Engineer: A phenylalanine in a proline-rich loop marks this site on our target, a lipocalin-like domain-containing protein from an Armatimonadota bacterium.

The target sequence is: MSSESSHSVAGGWLGAYYFESRTRTPVRFEASFARLTDAEGNGERFGGSILDDEGGSGSAVVSHGVQQGNFVRFVKVPNPPAPGLFPANYVGTLSEDGRVITGHWKITLGESRRSRAREIVGTWEARRLWHADESETGQEAEAERELTTVG

The starting minibinder, 91 residues long, is: MSEKEKLLKELLSLSNAKNFDEFLKMARELISKVDESKMSKEERKYFRLAKRYLEKKAKKPDEIDESDFYYIKAVFQYLMQAALLGDALNQ

Folding the sequences together gives this model.
């Protein structure tokens, strides 16, 4: 845990991903990341879930999430599996204030038959909605938002 | 525990493999326990894709770095999950 210069990716996020081909419409998503306990101490592991808007993968899980400083990596795995969907590799950089991630994603289709593995690529961004590791601060922030809204 | 539930539990345990050689051994063992004659046509399609994907990666182990290993695990597990849950997922 780098307490001086990076924020945990754990929390809630609202974002979108974009295709390299301009003919494909961007897809909005919401994501929730949660820190996992890692007895080995190799960077911060995380899991989570992602829900894509129309045109995306629908529901997906975060597999093999790793955060090292501001660097973030995970595999987005559609769940349940479905025709036309495939796991995507996501990499990104968390901003210094911990509020934004920007990065790239890639789907590598296995093989091979005709040439090298086929790759589908794009970019993504997400903005943080809440922090997971500030249990009291997170609860206070939610309470403050509720009071402000009602007030 | 049903045979399918036992296979799914074993499939999830593949995430614990620490390197590609260990993963390959575990994945091949899981594959050997699957009875294709009990699979639907679509389930069998995914099962065969999973086997083909795994064996192609096994032919070039020197090209698999740590990032590739995580993705390979996720893809194999995804394809096997589709094979083992096929009809239930489509309904």
């Amino acid at each position: 845990m780098s307490s001086e210069s990076s924020h945990s990716v754990a929390g809630g996020w609202l974002g979108a991903y974009y295709f390299e081909s301009r003919t494909r419409t961007p897809v909005r998503f919401e994501a929730s990341f949660a820190r996992l306990t890692d007895a080995e101490g190799n960077g911060e592991r995380f899991g989570g879930s992602i829900l894509d808007d129309e045109g995306g993968s629908g529901s997906a899980v975060v597999s093999h999430g790793v955060q090292q400083g501001n660097f973030v990596r995970f595999v987005k795995v559609p769940n349940p599996p479905a025709p036309g969907l495939f796991p995507a590799n996501y990499v990104g950089t968390l901003s210094e204030d911990g509020r934004v991630i920007t990065g790239h994603w890639k789907i590598t289709l296995g093989e091979s038959r005709r040439s090298r593995a086929r790759e589908i690529v794009g970019t993504w961004e997400a903005r943080r909605l809440w922090h997971a590791d500030e249990s009291e601060t997170g609860q206070e922030a939610e309470a403050e938002r509720e009071l402000t809204t009602v007030g | 525990m049903s045979e399918k539930e036992k296979l799914l539990k074993e499939l999830l345990s593949l995430s614990n493999a620490k390197n590609f050689d260990e993963f390959l051994k575990m994945a091949r063992e899981l594959i050997s326990k699957v009875d294709e004659s009990k699979m639907s046509k679509e389930e069998r399609k995914y099962f065969r894709l999973a086997k083909r994907y795994l064996e192609k990666k096994a032919k070039k182990p020197d090209e698999i770095d740590e990032s590739d290993f995580y993705y390979i695990k996720a893809v194999f597990q995804y394809l096997m999950q589709a094979a083992l849950l096929g009809d239930a997922l489509n309904q």

Analyst: Every structure and outcome here is predicted rather than measured, so real binding may differ. Each candidate is compared with the working design, the best so far.

Engineer: Binder Ala82, in helix 4, rests against Pro81 in that target loop. Tell me what Ala82Thr does to predicted affinity.

Analyst: It lowers predicted affinity, so alanine stays. Threonine only grazes target Pro81, and its branched side chain may be too bulky here.

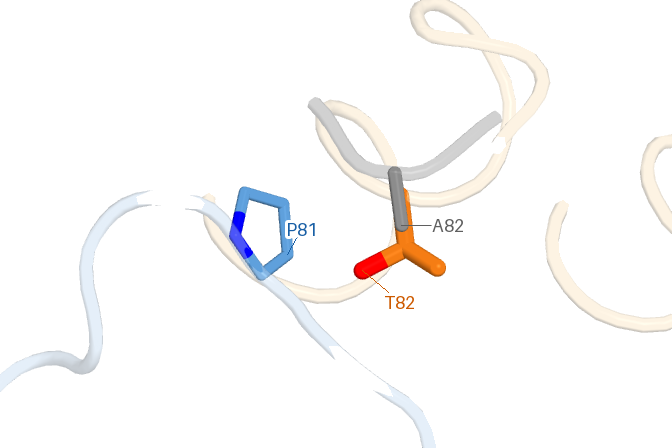
Ala82Thr beside target Pro81, with the old side chain gray, the new one orange and the target blue. Here and below, any dashes link polar atoms that lie close in one sampled model; only those that persist from model to model count as bonds in the text.

Engineer: Binder Tyr70 hydrogen-bonds to target Arg45 and lies against His64 and Arg73. Binder Val75 meets target Phe86 and Pro87, and binder Leu89 meets target Pro80 and Pro81. Is Tyr70Phe/Val75Lys/Leu89Lys modelled as a stronger or weaker binder?

Analyst: Far weaker in the prediction, with no reliable placement on the target. Putting lysines against nonpolar residues is a plausible cause, though no substitution is isolated.

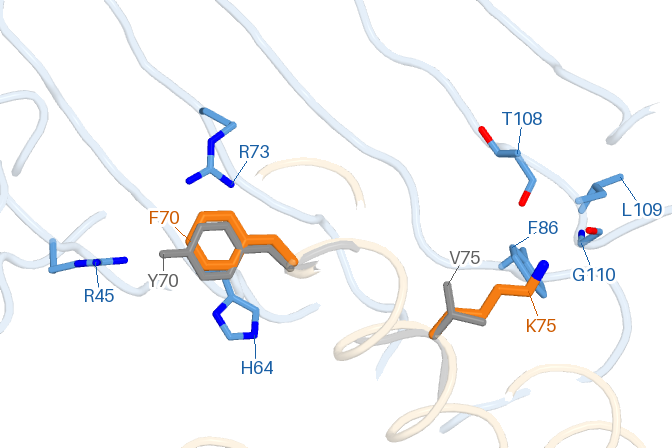
Tyr70Phe and Val75Lys overlaid on the earlier pose, near target Arg45, His64, Arg73 and Phe86.

Engineer: Binder Ser15 and Lys25 have no steady contacts, Ser67 skims target Arg73 and Asn89, and binder Gln81 hydrogen-bonds to target Asn79 while touching Pro81. Is predicted binding lower or higher after Ser15Asn/Lys25Ala/Ser67Asp/Gln81Met?

Analyst: Lower, as computed. Binder Asp67 and Glu66 gain salt bridges to target Arg73, but binder Met81 loses the hydrogen bond and most of the packing. That loss may outweigh the gains.

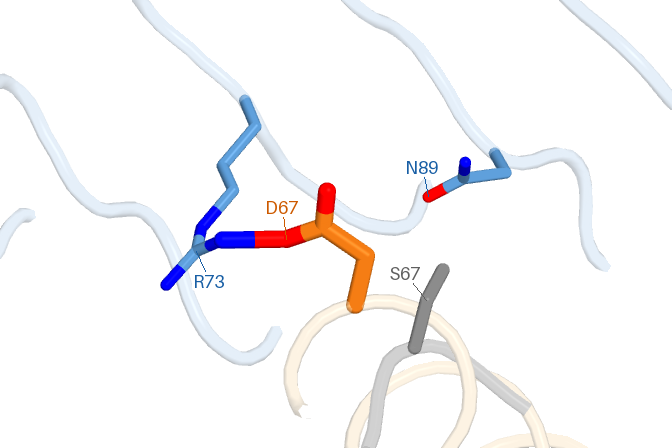
Ser67Asp with target Arg73 and Asn89.

Engineer: In binder helix 3, Glu42 brushes target Pro83 and Lys56 contacts target Glu111, while Tyr70 in helix 4 bonds to target Arg45. Would Glu42Tyr/Lys56Thr/Tyr70Phe be expected to bind less well?

Analyst: Yes, weaker binding is predicted. Binder Phe70 keeps target His64 but loses the arginines, and the contacts at binder positions 42 and 56 fade. Removing polar partners for charged target residues probably contributes.

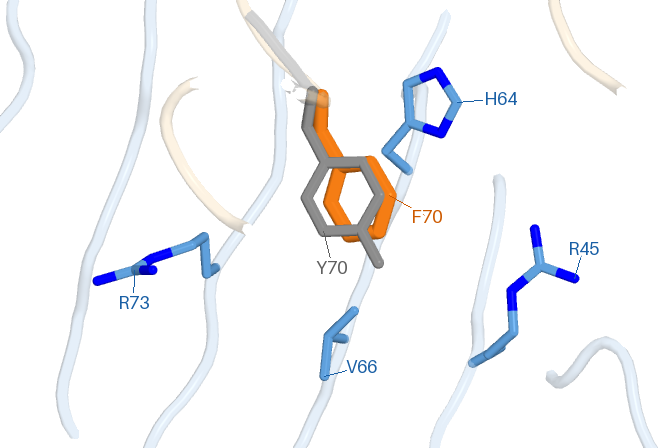
Tyr70Phe with target Arg45, His64, Val66 and Arg73.

Engineer: Binder Tyr78 nestles among target Val77, Pro78, Pro81, Phe86 and Pro87, hydrogen-bonding to the backbone of target Ala82 and Leu85. Binder Lys73 grazes target His64, which Tyr70 also contacts. Would Tyr70His/Lys73Arg/Tyr78Phe help or hurt?

Analyst: It is predicted to hurt badly, leaving no dependable bound arrangement. Phenylalanine lacks the hydroxyl that ties binder Tyr78 to the loop, although the other substitutions could share the blame.

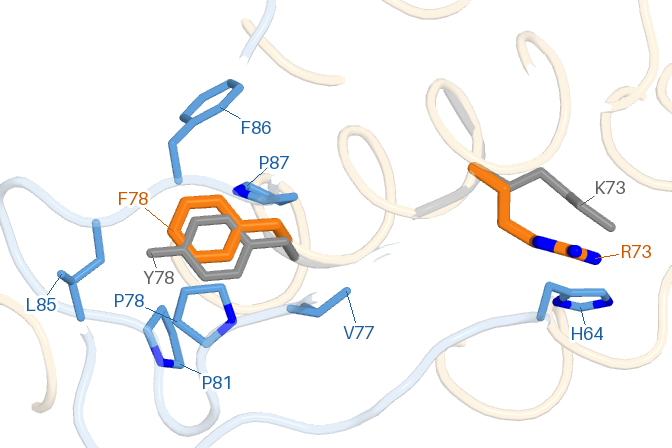
Tyr78Phe and Lys73Arg with target His64, Val77, Pro81, Leu85 and Pro87.

Engineer: Does Tyr70Asn/Tyr78Met/Gln81Met weaken or strengthen the predicted grip? It replaces the binder's hydrogen-bond partners for target Arg45, the loop backbone and Asn79.

Analyst: It greatly weakens the modelled grip, and the binder's position becomes uncertain. Methionines cannot reproduce those bonds to the loop, which may be part of the reason.

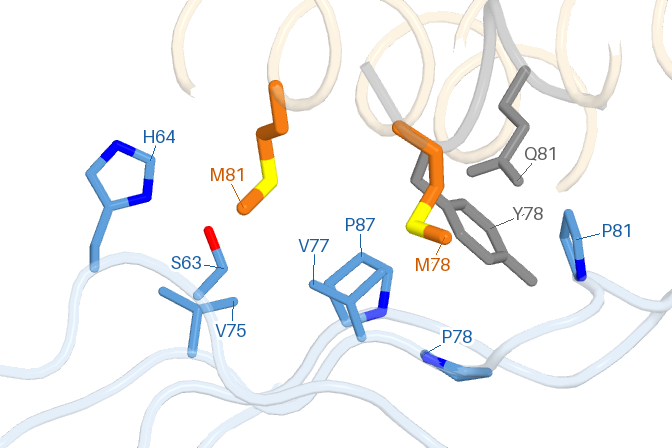
Tyr78Met and Gln81Met with target Val77, Pro78, Pro81 and Pro87.

Engineer: Binder Ser67 and Tyr70 face target Arg73, while binder Gln81 and Ala82 lean on target Pro81. Tell me what Ser67Asp/Tyr70Glu/Gln81Met/Ala82Gln does to computed affinity.

Analyst: It sharply lowers predicted affinity, so the start remains the working design. There is no trustworthy geometry to inspect. Acids should suit the arginines, so I suspect the substitutions facing the loop, without proof.

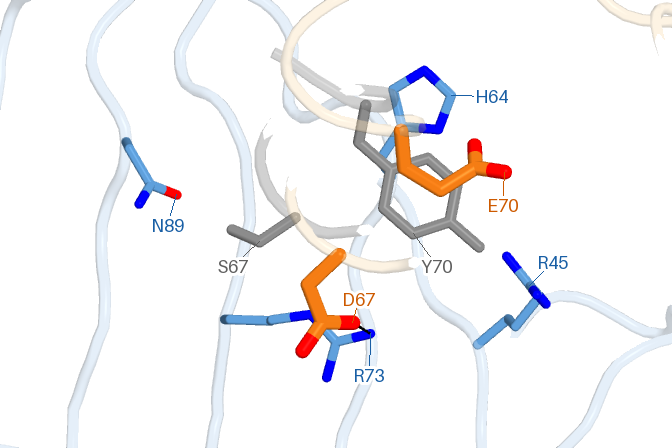
Tyr70Glu and Ser67Asp with target Arg45, His64, Arg73 and Asn89.

Engineer: Binder Leu49, in helix 3, makes no lasting target contact. Is Leu49Met expected to be a stronger or weaker binder?

Analyst: Stronger, by prediction, and it becomes the working design. Met49 makes no steady contact either, but binder Tyr53 now touches target Glu111, binder Lys57 forms a salt bridge with that glutamate, and binder Lys56 bonds to the backbone of target Ser112. Methionine may change how helix 3 settles.

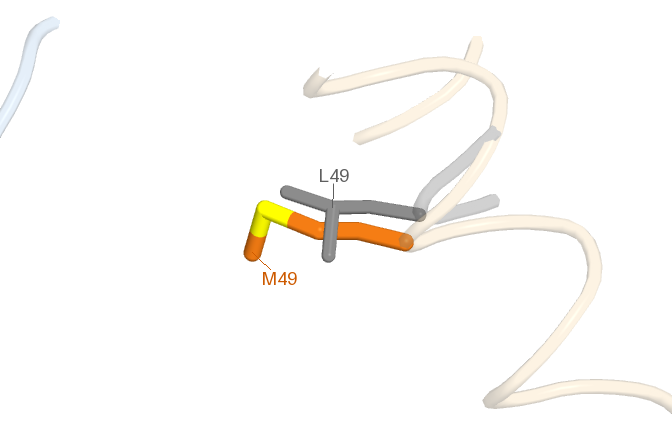
Leu49Met, with no target residue near enough to draw.

Engineer: Binder Tyr46 skims target Ala82 and Pro83, and binder Lys59 has no steady partner. Binder Tyr70 now only rests against target His64 and Arg73. Is predicted binding lower or higher after Tyr46Phe/Lys59Glu/Tyr70Asp?

Analyst: Higher, as modelled, and all three carry forward. Binder Asp70 keeps target His64 and forms a salt bridge with Arg73, while binder Phe46 settles against target Pro83. Charge pairing and nonpolar packing may both help, even though the recently gained helix 3 contacts disappear.

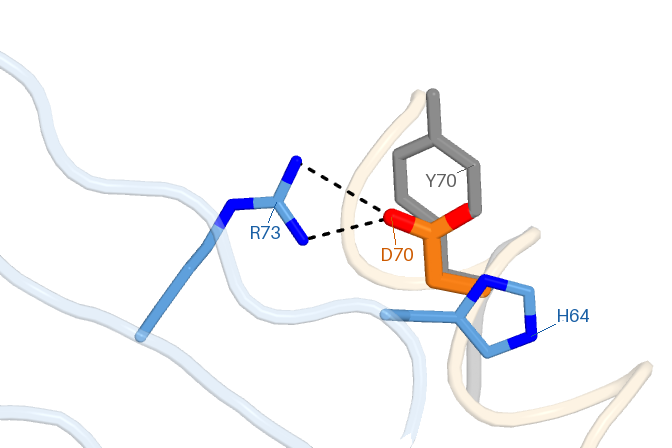
Tyr70Asp with target His64 and Arg73.

Engineer: Binder Tyr71 lies across target Val75, Pro87, Ala88 and Asn89, bonding to the backbone of target Pro87 and Thr108. Binder Lys73 contacts target His64, and the binder's own Val75 meets target Phe86 and Pro87. Is Tyr71Trp/Lys73Arg/Val75Ala predicted to bind less well?

Analyst: Yes, far weaker binding is expected, with no convincing docked structure. Tryptophan is larger and lacks the hydroxyl, while alanine offers less nonpolar surface. Either could spoil the fit.

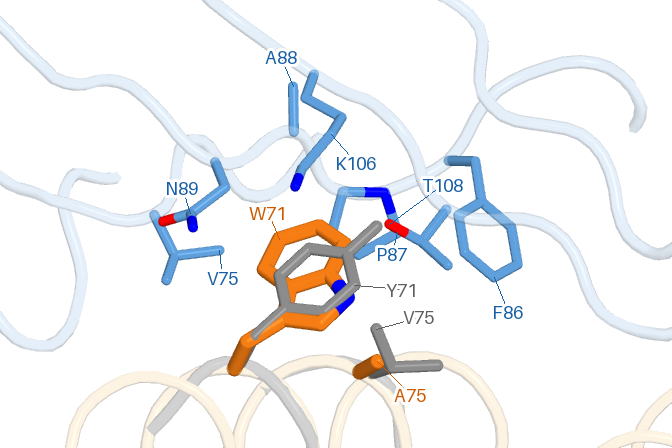
Tyr71Trp and Val75Ala overlaid on the earlier pose, near target Val75, Phe86, Pro87 and Thr108.

Engineer: Binder Ala74 sits against target Val75, and binder Val75 against target Phe86 and Pro87. Binder Glu42 and Leu79 lightly touch target Pro83 and Phe86, respectively. Would Glu42Asp/Ala74Asn/Val75Ile/Leu79Met help or hurt?

Analyst: It hurts predicted binding severely, and no reliable contacts can be read. Larger side chains at binder positions 74 and 75 may crowd a snug nonpolar patch.

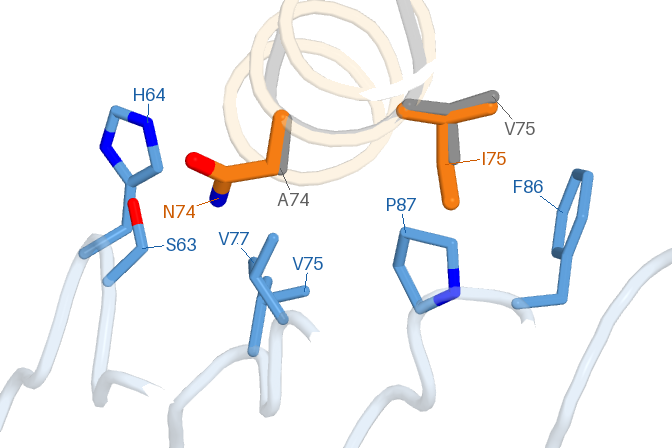
Val75Ile and Ala74Asn overlaid on the earlier pose, near target Val75, Val77, Phe86 and Pro87.

Engineer: Binder Ser67 now rests against target Arg73. Does Ser67Phe weaken or strengthen the modelled grip?

Analyst: Neither; the computed grip is essentially unchanged, and serine stays. Phenylalanine touches the same arginine, suggesting room for bulk but little reward for it.

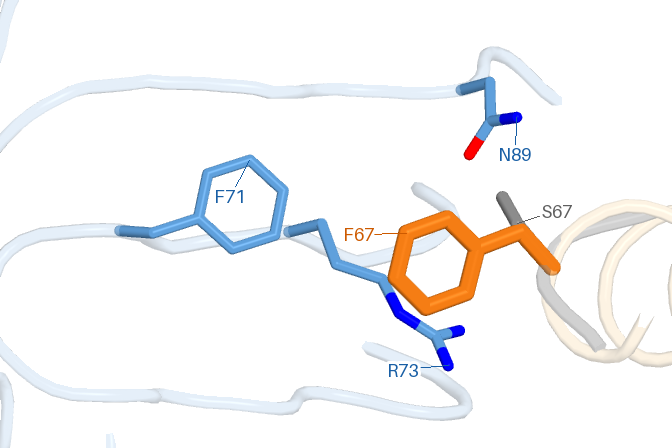
Ser67Phe with target Phe71, Arg73 and Asn89.

Engineer: Binder Phe46, Lys73 and Leu89 contact target Pro83, His64 and Pro81, respectively, and binder Tyr78 remains bonded into the loop. Tell me what Phe46Ile/Lys73His/Tyr78Met/Leu89Ile does to predicted affinity.

Analyst: It lowers expected affinity greatly, leaving the binding mode unresolved. Every candidate replacing binder Tyr78 fares this way, which suggests its ring and hydroxyl matter, though it never changes alone.

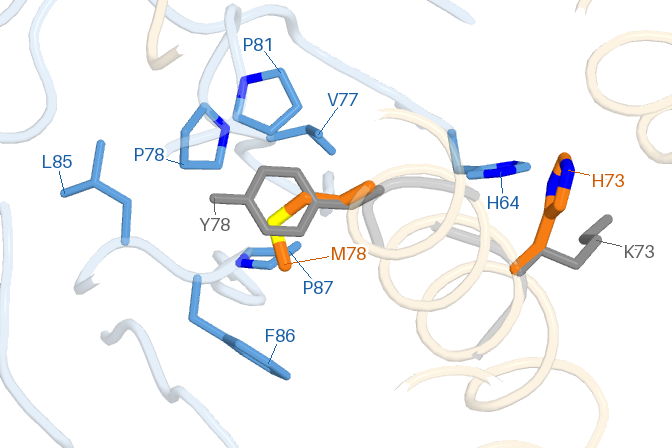
Tyr78Met and Lys73His overlaid on the earlier pose, near target His64, Pro78, Pro81 and Phe86.

Engineer: Binder Gln81 and Ala82 now simply lie against target Pro81, while binder Lys9 and Ala88 lack steady contacts. Is Lys9Met/Gln81Lys/Ala82Gly/Ala88Gly modelled as a stronger or weaker binder?

Analyst: Stronger in the prediction, making it the working design. Binder Lys81 hydrogen-bonds to target Asn79 and still touches Pro81. Binder Gly82 only grazes that proline and binder Leu89 leaves it, but binder Phe46 gains target Pro81 and Ala82. The bond and the room glycine leaves may both contribute.

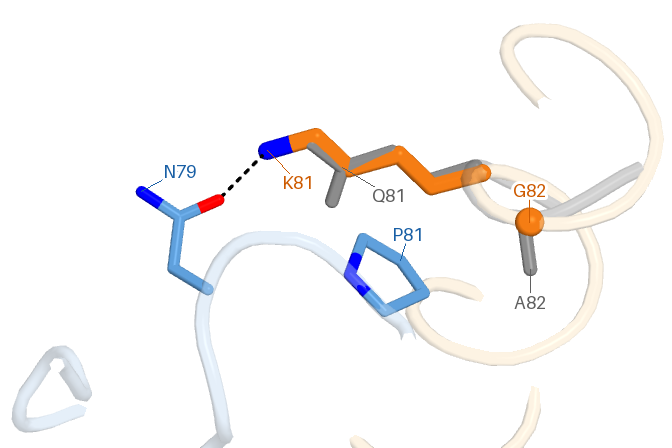
Gln81Lys and Ala82Gly with target Asn79 and Pro81.

Engineer: Asp87, in a binder loop, has no stable target contact. Is computed binding lower or higher after Asp87Gly?

Analyst: Neither; predicted binding is essentially the same, so aspartate stays. Glycine finds no partner either, which probably explains the indifference.

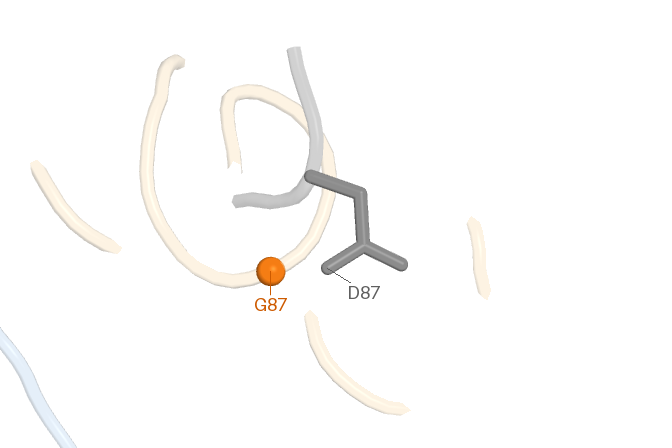
Asp87Gly, with no target residue near enough to draw.

Engineer: Which design is best overall?

Analyst: The one carrying Lys9Met/Tyr46Phe/Leu49Met/Lys59Glu/Tyr70Asp/Gln81Lys/Ala82Gly/Ala88Gly. It is predicted to bind far better than the start, with a confidently modelled interface.

Its sequence is: MSEKEKLLMELLSLSNAKNFDEFLKMARELISKVDESKMSKEERKFFRMAKRYLEKKAEKPDEIDESDFDYIKAVFQYLMKGALLGDGLNQ

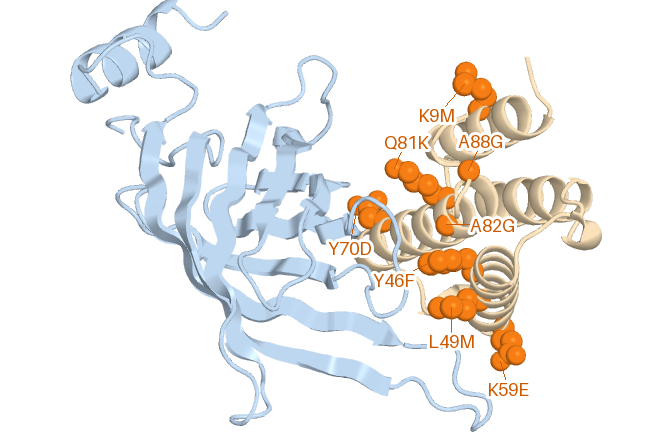
The final complex, with the target pale blue, the binder pale orange and side chains that differ from the start as orange spheres.

Engineer: What does this target want from a binder?

Analyst: The predictions favor an interface carried by binder helix 4, with Tyr71 and Tyr78 laying their rings on the target and hydrogen-bonding to its backbone. Between them, compact nonpolar Ala74 and Val75 cover target Val75, Phe86 and Pro87.

At one end, acidic binder Glu66 and Asp70 pair with target Arg45 and Arg73. At the other, the favored design has Lys81 bonding to target Asn79, a small residue at binder position 82, and binder Phe46 against the proline-rich loop. Binder Met49 seems to help indirectly, and it is the only gain traced to a single substitution.

The predictions disfavor threonine at binder position 82. Less certainly, because these changes come in groups, they argue against replacing binder Tyr71 or Tyr78, altering the size or polarity of Ala74 and Val75, or putting methionine at position 81.